# Changing a nanobody against HigB

An arginine projects from a helix of the target, endoribonuclease HigB, into the site this nanobody covers. Near it lie a lysine, an aspartate and a nonpolar patch of methionine, alanine and isoleucine.

Target sequence: MIKSFRHKGLKRFYSSGSTAGIQVDHAKKLRMQLAALDTAISVEDMDIPGFRLHPLKGKDKGRWSIWVNGNWRMTFEFRDGNAYILDYEDYH

Starting nanobody: QVQLQESGGGLVQAGGSLRLSCAASGSTETFDLMGWYRQAPGKQREFVAISVEGRTFYAGSVKGRFTISRDNAKNTVYLQMNSLEPEDTAVYYCNVMLGRDDYWGQGTQVTVSA

Modelled complex:
């Protein structure tokens, strides 16, 4: 289950459907990815074709990344069936 | 213009079942995403279930009890709700997406009594 967000626009999109804080072209992909995170019981459940699930390194060790579109990623921590500190980032 | 009409809500005792329907009109194209969200009093809207790209996803609180299905010929999405509990009491909203366009229904009340 999703427990917390870092990104306010992504949180609003998740909570109310408002696209004001995200790129509207990403809305379908983000909705699918958020639904997948809500259903996941382990992080490997996020290894879905097109998501490009991988662990982050360095200062972000302990976080995971999935691909949204272009350089954009959704990142999160995952433990005990829950997702924490969701972010929505442009990785240029 | 796409319009959504939810139906099938109502009052049911705990352990009971309901089937929600949402018919989309005003489009001849099949929607990319069709799904259900709910909002209980005093809470934020939460994800229930979606059907997208041949896949289905369920919130953990409803997995195994609720089943989403769709009839693309009728542009209609269904939510079969079994083993209902008082915590399932909410307004249920239909959501559909076509490309960049995101549409929401007006909601249908589901009330589960103990």
């Amino acid at each position: 289950m999703i427990k917390s967000f870092r990104h306010k626009g992504l949180k609003r999109f998740y909570s109310s459907g408002s696209t004001a804080g995200i790129q509207v072209d990403h809305a379908k992909k983000l909705r699918m990815q958020l639904a997948a995170l809500d259903t996941a019981i382990s992080v490997e459940d996020m290894d879905i074709p097109g998501f490009r699930l991988h662990p982050l390194k360095g200062k972000d060790k302990g976080r995971w990344s999935i691909w949204v579109n272009g350089n954009w990623r959704m990142t999160f921590e995952f433990r005990d069936g829950n997702a924490y500190i969701l972010d929505y980032e442009d990785y240029h | 213009q796409v319009q959504l009409q939810e139906s099938g809500g109502g009052l049911v005792q705990a352990g009971g079942s309901l089937r929600l329907s949402c018919a989309a009109s005003g489009s001849t194209e099949t929607f990319d995403l069709m799904g259900w969200y709910r909002q209980a009093p005093g809470k934020q809207r939460e994800f229930v279930a979606i059907s997208v790209e041949g896949r289905t996803f369920y919130a953990g609180s409803v997995k195994g009890r609720f089943t989403i299905s769709r009839d693309n010929a009728k542009n209609t999405v269904y939510l079969q709700m079994n083993s209902l509990e008082p915590e399932d009491t909410a307004v249920y909203y239909c959501n559909v997406m076509l490309g960049r366009d995101d549409y929401w229904g007006q909601g249908t009340q589901v009330t589960v009594s103990a």

None of these binders has been made or assayed, so all structures and binding effects are predictions. Numbering is sequential along each chain, not by an antibody scheme.

Each variant is built on and compared with the baseline, the best design so far. Residues belong to the binder unless marked as the target's.

## 1. L33V

Is it true that L33V would boost affinity? No, predicted affinity falls sharply. In CDR1, L33 rests against target K28 and R31, and with valine no reliable binding pose emerges. The shorter branch may not reach their hydrocarbon stems.

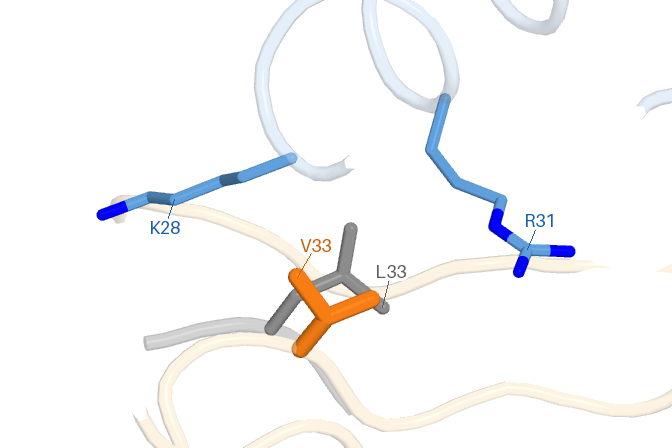
L33V beside target K28 and R31, with the old side chain gray, the new one orange and target residues blue. Each close-up shows one of several predicted models, with close polar atoms joined by dashes; the text goes by what most predictions agree on, which may be fewer bonds.

## 2. V52D, E53W, R55M

Do V52D, E53W and R55M make the nanobody bind better? No, it is predicted to bind far worse, with no dependable pose. In the baseline's CDR2, V52 touches target K28 and M32, E53 forms a salt bridge with that lysine, and R55 meets target I48. No single change can be blamed.

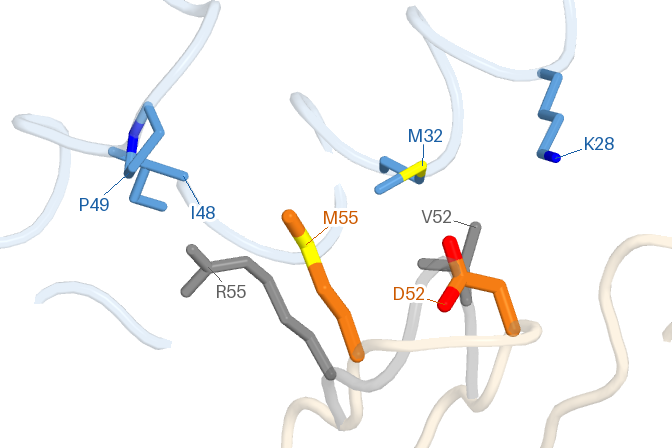
R55M and V52D near target K28, M32, I48 and P49.

## 3. E53A

What does E53A do to binding? It impairs predicted binding and leaves the pose uncertain. Alanine cannot pair with target K28 as glutamate does, which suggests that the salt bridge matters.

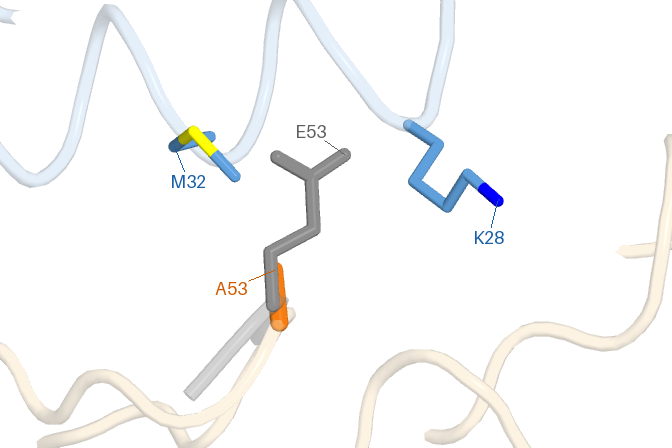
E53A beside target K28 and M32.

## 4. E53D

Does the E53D variant bind less or more tightly than the baseline? Less tightly, by prediction. Aspartate keeps the bridge to target K28, but L33 loses contact with that lysine, while R45 gains a hydrogen bond to the backbone of target S16. Side-chain length may matter as well as charge.

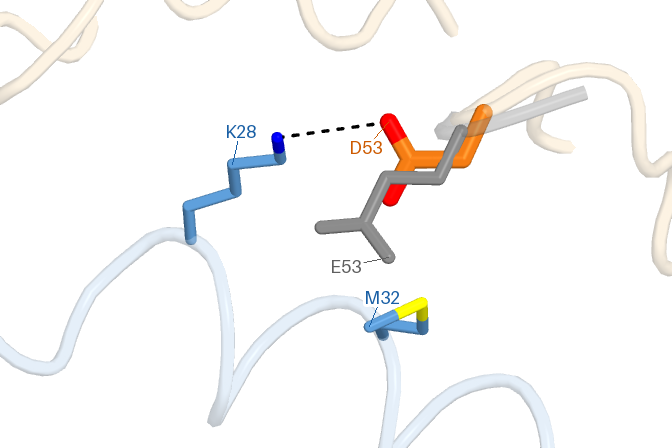
E53D with target K28 and M32.

## 5. D32E, I50F, R55K

Are D32E, I50F and R55K expected to enhance or reduce affinity? They are expected to reduce it greatly. The original residues meet target K28, A35 and I48, respectively. The variant cannot be placed reliably, so the cause is unresolved.

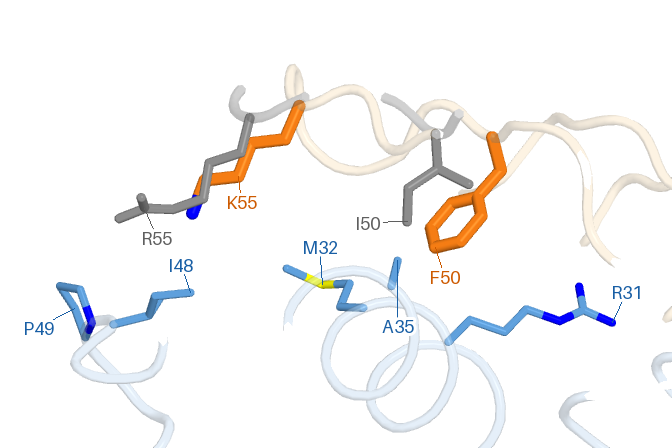
I50F and R55K near target R31, M32, A35 and I48.

## 6. I50M

Does I50M reduce binding? No, it increases predicted binding and joins the baseline. I50 in CDR2 touches target A35, whereas methionine also reaches target R31, although V52 loses contact with target K28. A longer, flexible nonpolar chain plausibly fits along the arginine's stem.

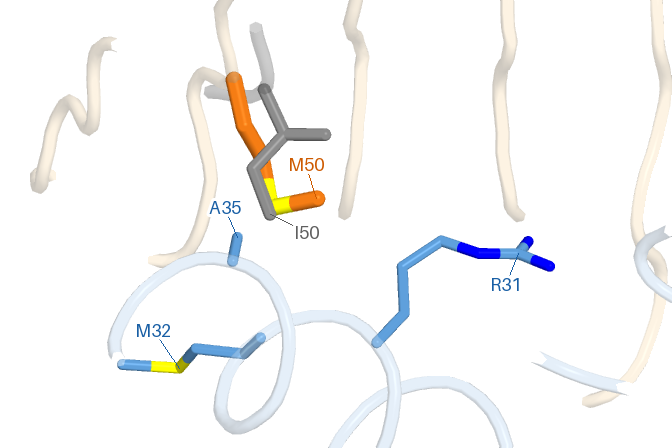
I50M beside target R31, M32 and A35.

## 7. M50I, E53A, T56L

Is it true that M50I, E53A and T56L would raise affinity? No, computed affinity drops steeply, and the pose is unclear. The first two changes undo the methionine's gain and remove the bridge to target K28, each unfavorable alone. T56 has no steady target contact, so its part is unknown.

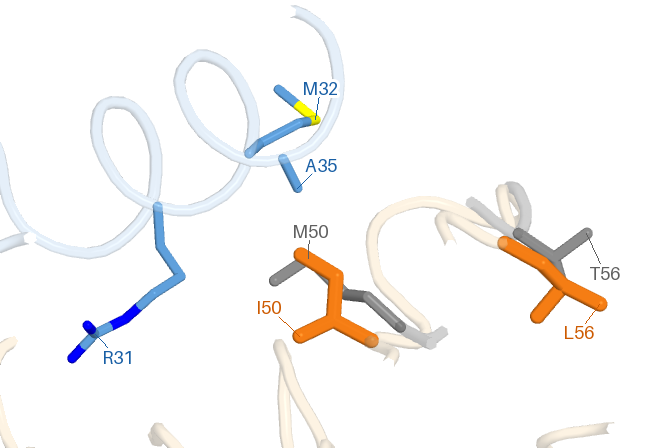
M50I and T56L with target R31, M32 and A35.

## 8. L33M

Does L33M make binding better? No, predicted binding is far worse, without a trustworthy pose. Methionine, like valine, is nonpolar, so leucine's particular shape seems to be what suits target K28 and R31.

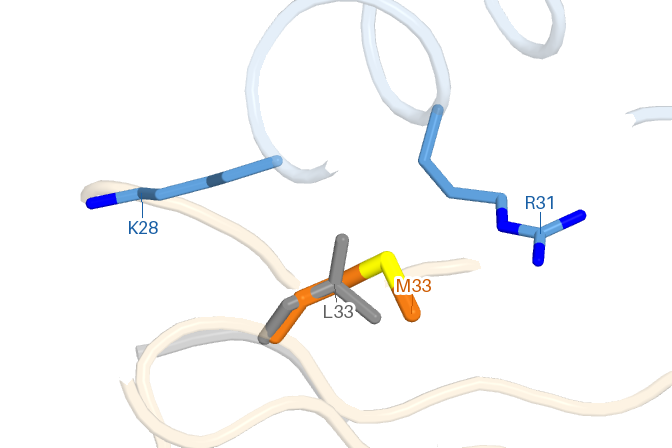
L33M beside target K28 and R31.

## 9. R55L

How does R55L affect binding? It greatly improves predicted binding and is carried forward. R55 lies against target I48, while leucine only grazes target M32 and I48, and E53 gains contact with that methionine. These contacts hardly explain so large a gain. Removing a positive charge near a nonpolar patch and target K28 may help.

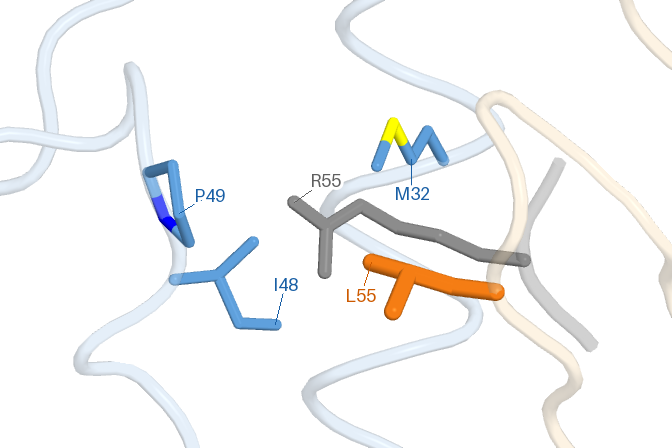
R55L near target M32, I48 and P49.

## 10. L33D, M50E, Y58H

With L33D, M50E and Y58H, is binding weaker or stronger? Far weaker in the prediction, with no settled pose. Acids replace the nonpolar side chains against target K28, R31 and A35, and burying those charges is probably costly. The effect at Y58, which brushes target T39, cannot be separated out.

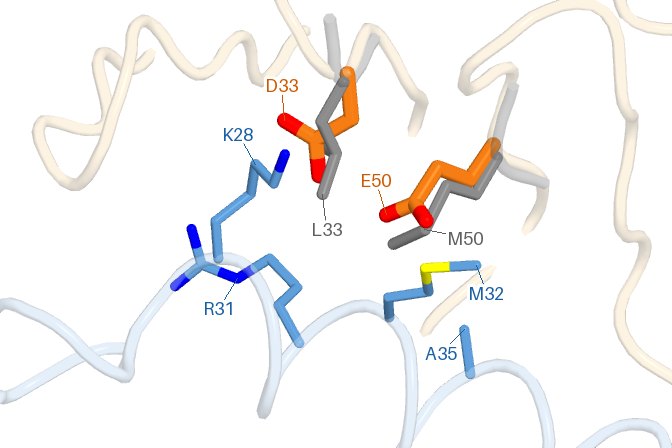
M50E and L33D laid onto the earlier design's pose, with target K28, R31, M32 and A35.

## 11. E29S, Y58H, G99Q

Should E29S, Y58H and G99Q enhance or reduce affinity? They are expected to enhance it, and all three enter the baseline. Where Y58 brushes target T39, H58 makes a backbone hydrogen bond to it. Position 29 still lacks a steady contact, and position 99 still only skims target K28. The new bond may contribute, but no change is isolated.

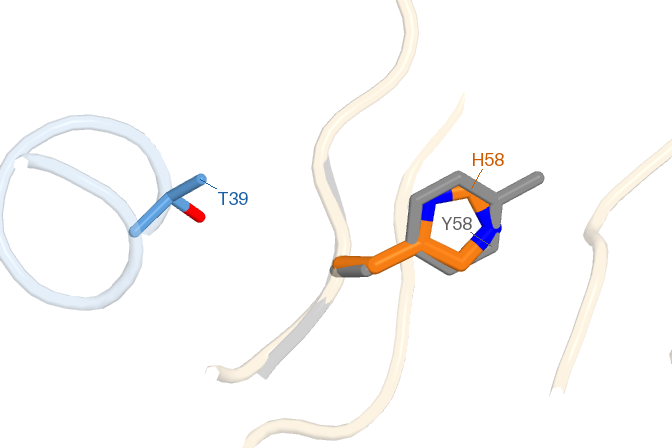
Y58H beside target T39.

## 12. L33V, E53G, R100S

Do L33V, E53G and R100S reduce binding? Yes, predicted binding falls sharply. V33 only grazes target K28 and R31, and G53 gives up target K28 and M32. In CDR3, S100 keeps contact with target V24 but loses the salt bridge to target D25. Other contacts shift too, though losing two charge pairs is a likely contributor.

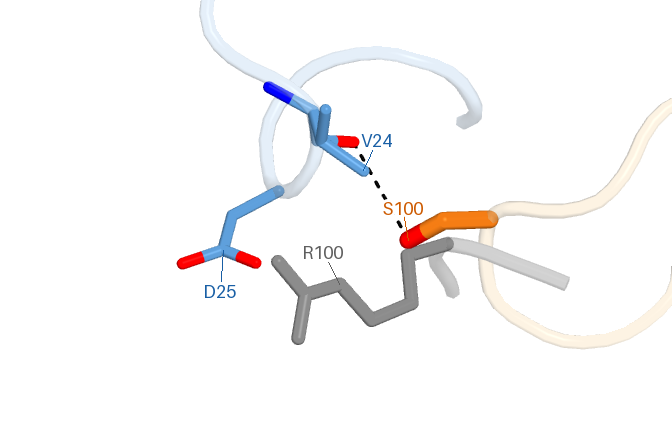
R100S beside target V24 and D25.

## 13. E53Y, F57I, R100E

Is it true that E53Y, F57I and R100E would boost affinity? No, modelled affinity is far lower, and no reliable pose is found. The changes remove the bridges to target K28 and D25, along with the ring lying on target M32, A36, T39 and I48. E100 might also repel target D25.

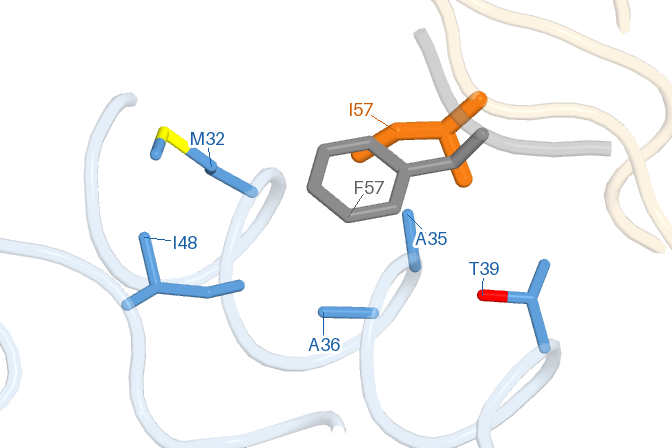
F57I among target M32, A35, A36, T39 and I48.

## 14. A59Q

Does A59Q make the nanobody bind better? No, predicted binding stays about the same, so the baseline keeps alanine. A59 lightly touches target T39, while glutamine rests on target M1, a new contact that apparently adds little.

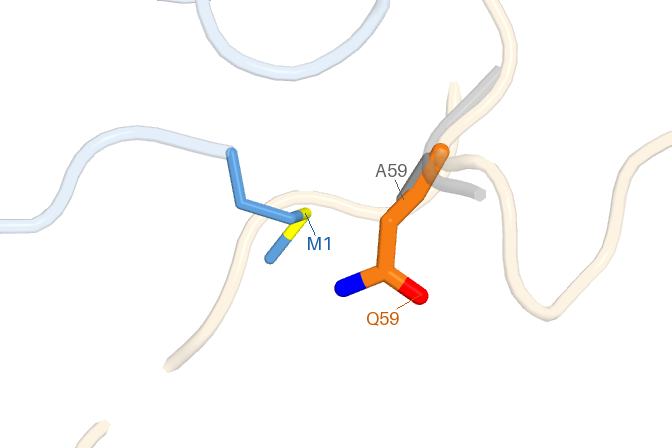
A59Q beside target M1.

## 15. M50E

What does M50E alone do to binding? It severely impairs predicted binding and leaves the pose in doubt. M50 lies against target R31 and A35. Although glutamate could in principle pair with arginine, this spot seems to call for nonpolar packing.

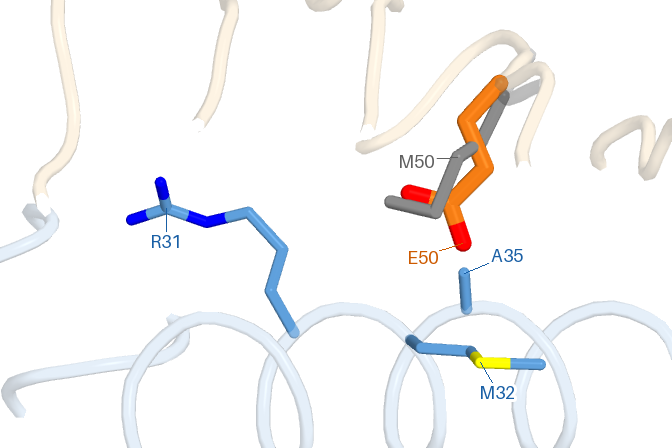
M50E laid onto the earlier design's pose, with target R31, M32 and A35.

## 16. F57L, N95Y, R100N

Does a variant with F57L, N95Y and R100N bind less or more tightly? Much less tightly, as computed, with no convincing pose. It loses the ring on the target's nonpolar patch, the amide that hydrogen-bonds to target R31 and the charge paired with target D25. Their separate costs are unknown.

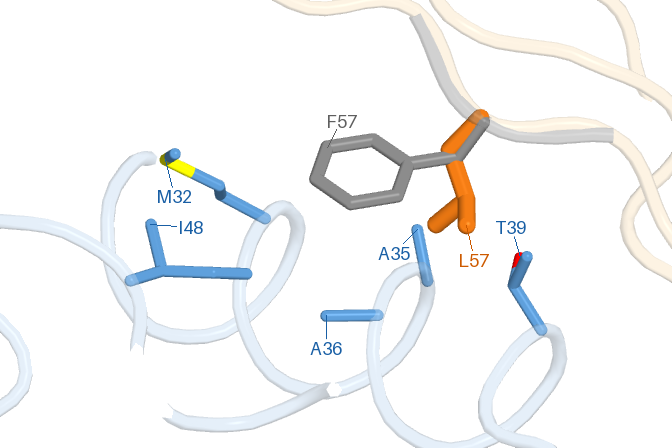
F57L laid onto the earlier design's pose, with target M32, A35, A36, T39 and I48.

## 17. M50Y, E53K, H58N

Are M50Y, E53K and H58N likely to raise or lower affinity? They are expected to lower it greatly, and the pose is unresolved. Tyrosine may crowd target R31 and A35 where methionine fits, and lysine may repel target K28. H58 bonds to target T39 through the backbone, so its replacement is harder to judge.

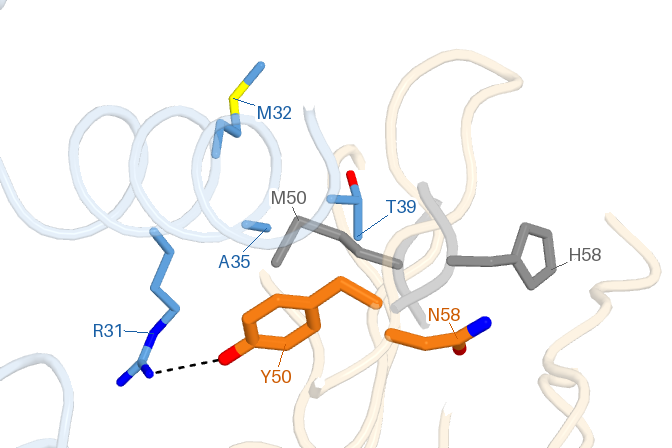
M50Y and H58N near target R31, M32, A35 and T39.

## 18. D32W

Does D32W reduce binding? Yes, predicted binding drops steeply, with no dependable pose. In this baseline D32 forms a salt bridge with target K28. Tryptophan removes the charge and may be too bulky as well.

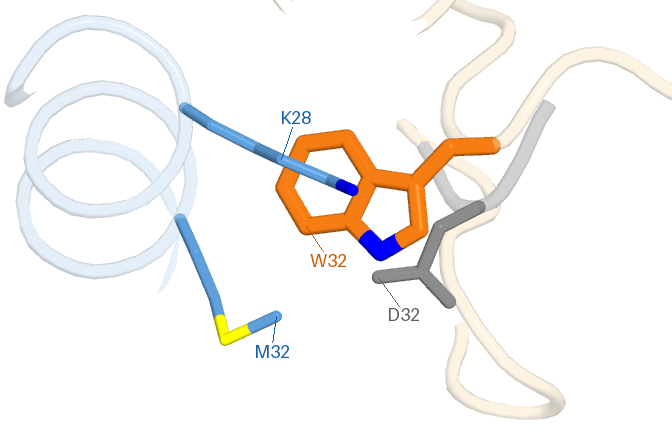
D32W beside target K28 and M32.

## 19. N95S

Is it true that N95S would raise affinity? No, predicted affinity is far lower. N95 hydrogen-bonds to and packs against target R31, which serine scarcely reaches. M97 also loses that arginine, E53 loses target M32, and F57 trades target T39 for A35. Asparagine may therefore help hold the wider interface in place.

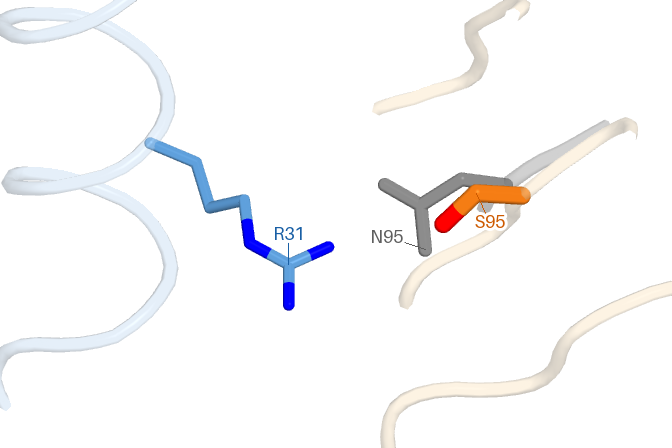
N95S beside target R31.

## What does this target want from a binder?

The best design carries E29S, I50M, R55L, Y58H and G99Q. It is predicted to bind far better than the start, with a confidently modelled interface.

Final sequence: QVQLQESGGGLVQAGGSLRLSCAASGSTSTFDLMGWYRQAPGKQREFVAMSVEGLTFHAGSVKGRFTISRDNAKNTVYLQMNSLEPEDTAVYYCNVMLQRDDYWGQGTQVTVSA

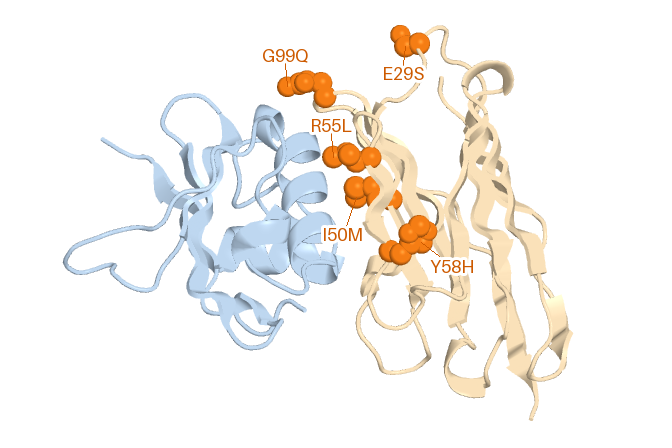
The whole final complex, with the target pale blue, the binder pale orange and side chains that differ from the start as orange spheres.

The predictions favor surrounding target R31 with nonpolar packing from L33, M50, M97 and W104, a hydrogen bond from N95 and a salt bridge from D102. For target K28 they favor acids at positions 32 and 53, with glutamate preferred at 53.

Beside target M32 and I48, leucine is favored over arginine at 55. F57 covers that patch and R100 pairs with target D25, though both are changed only alongside other residues, so their individual importance is less certain.

The predictions argue against reshaping L33, placing an acid at 50, shortening E53 or N95, or removing either acid beside target K28.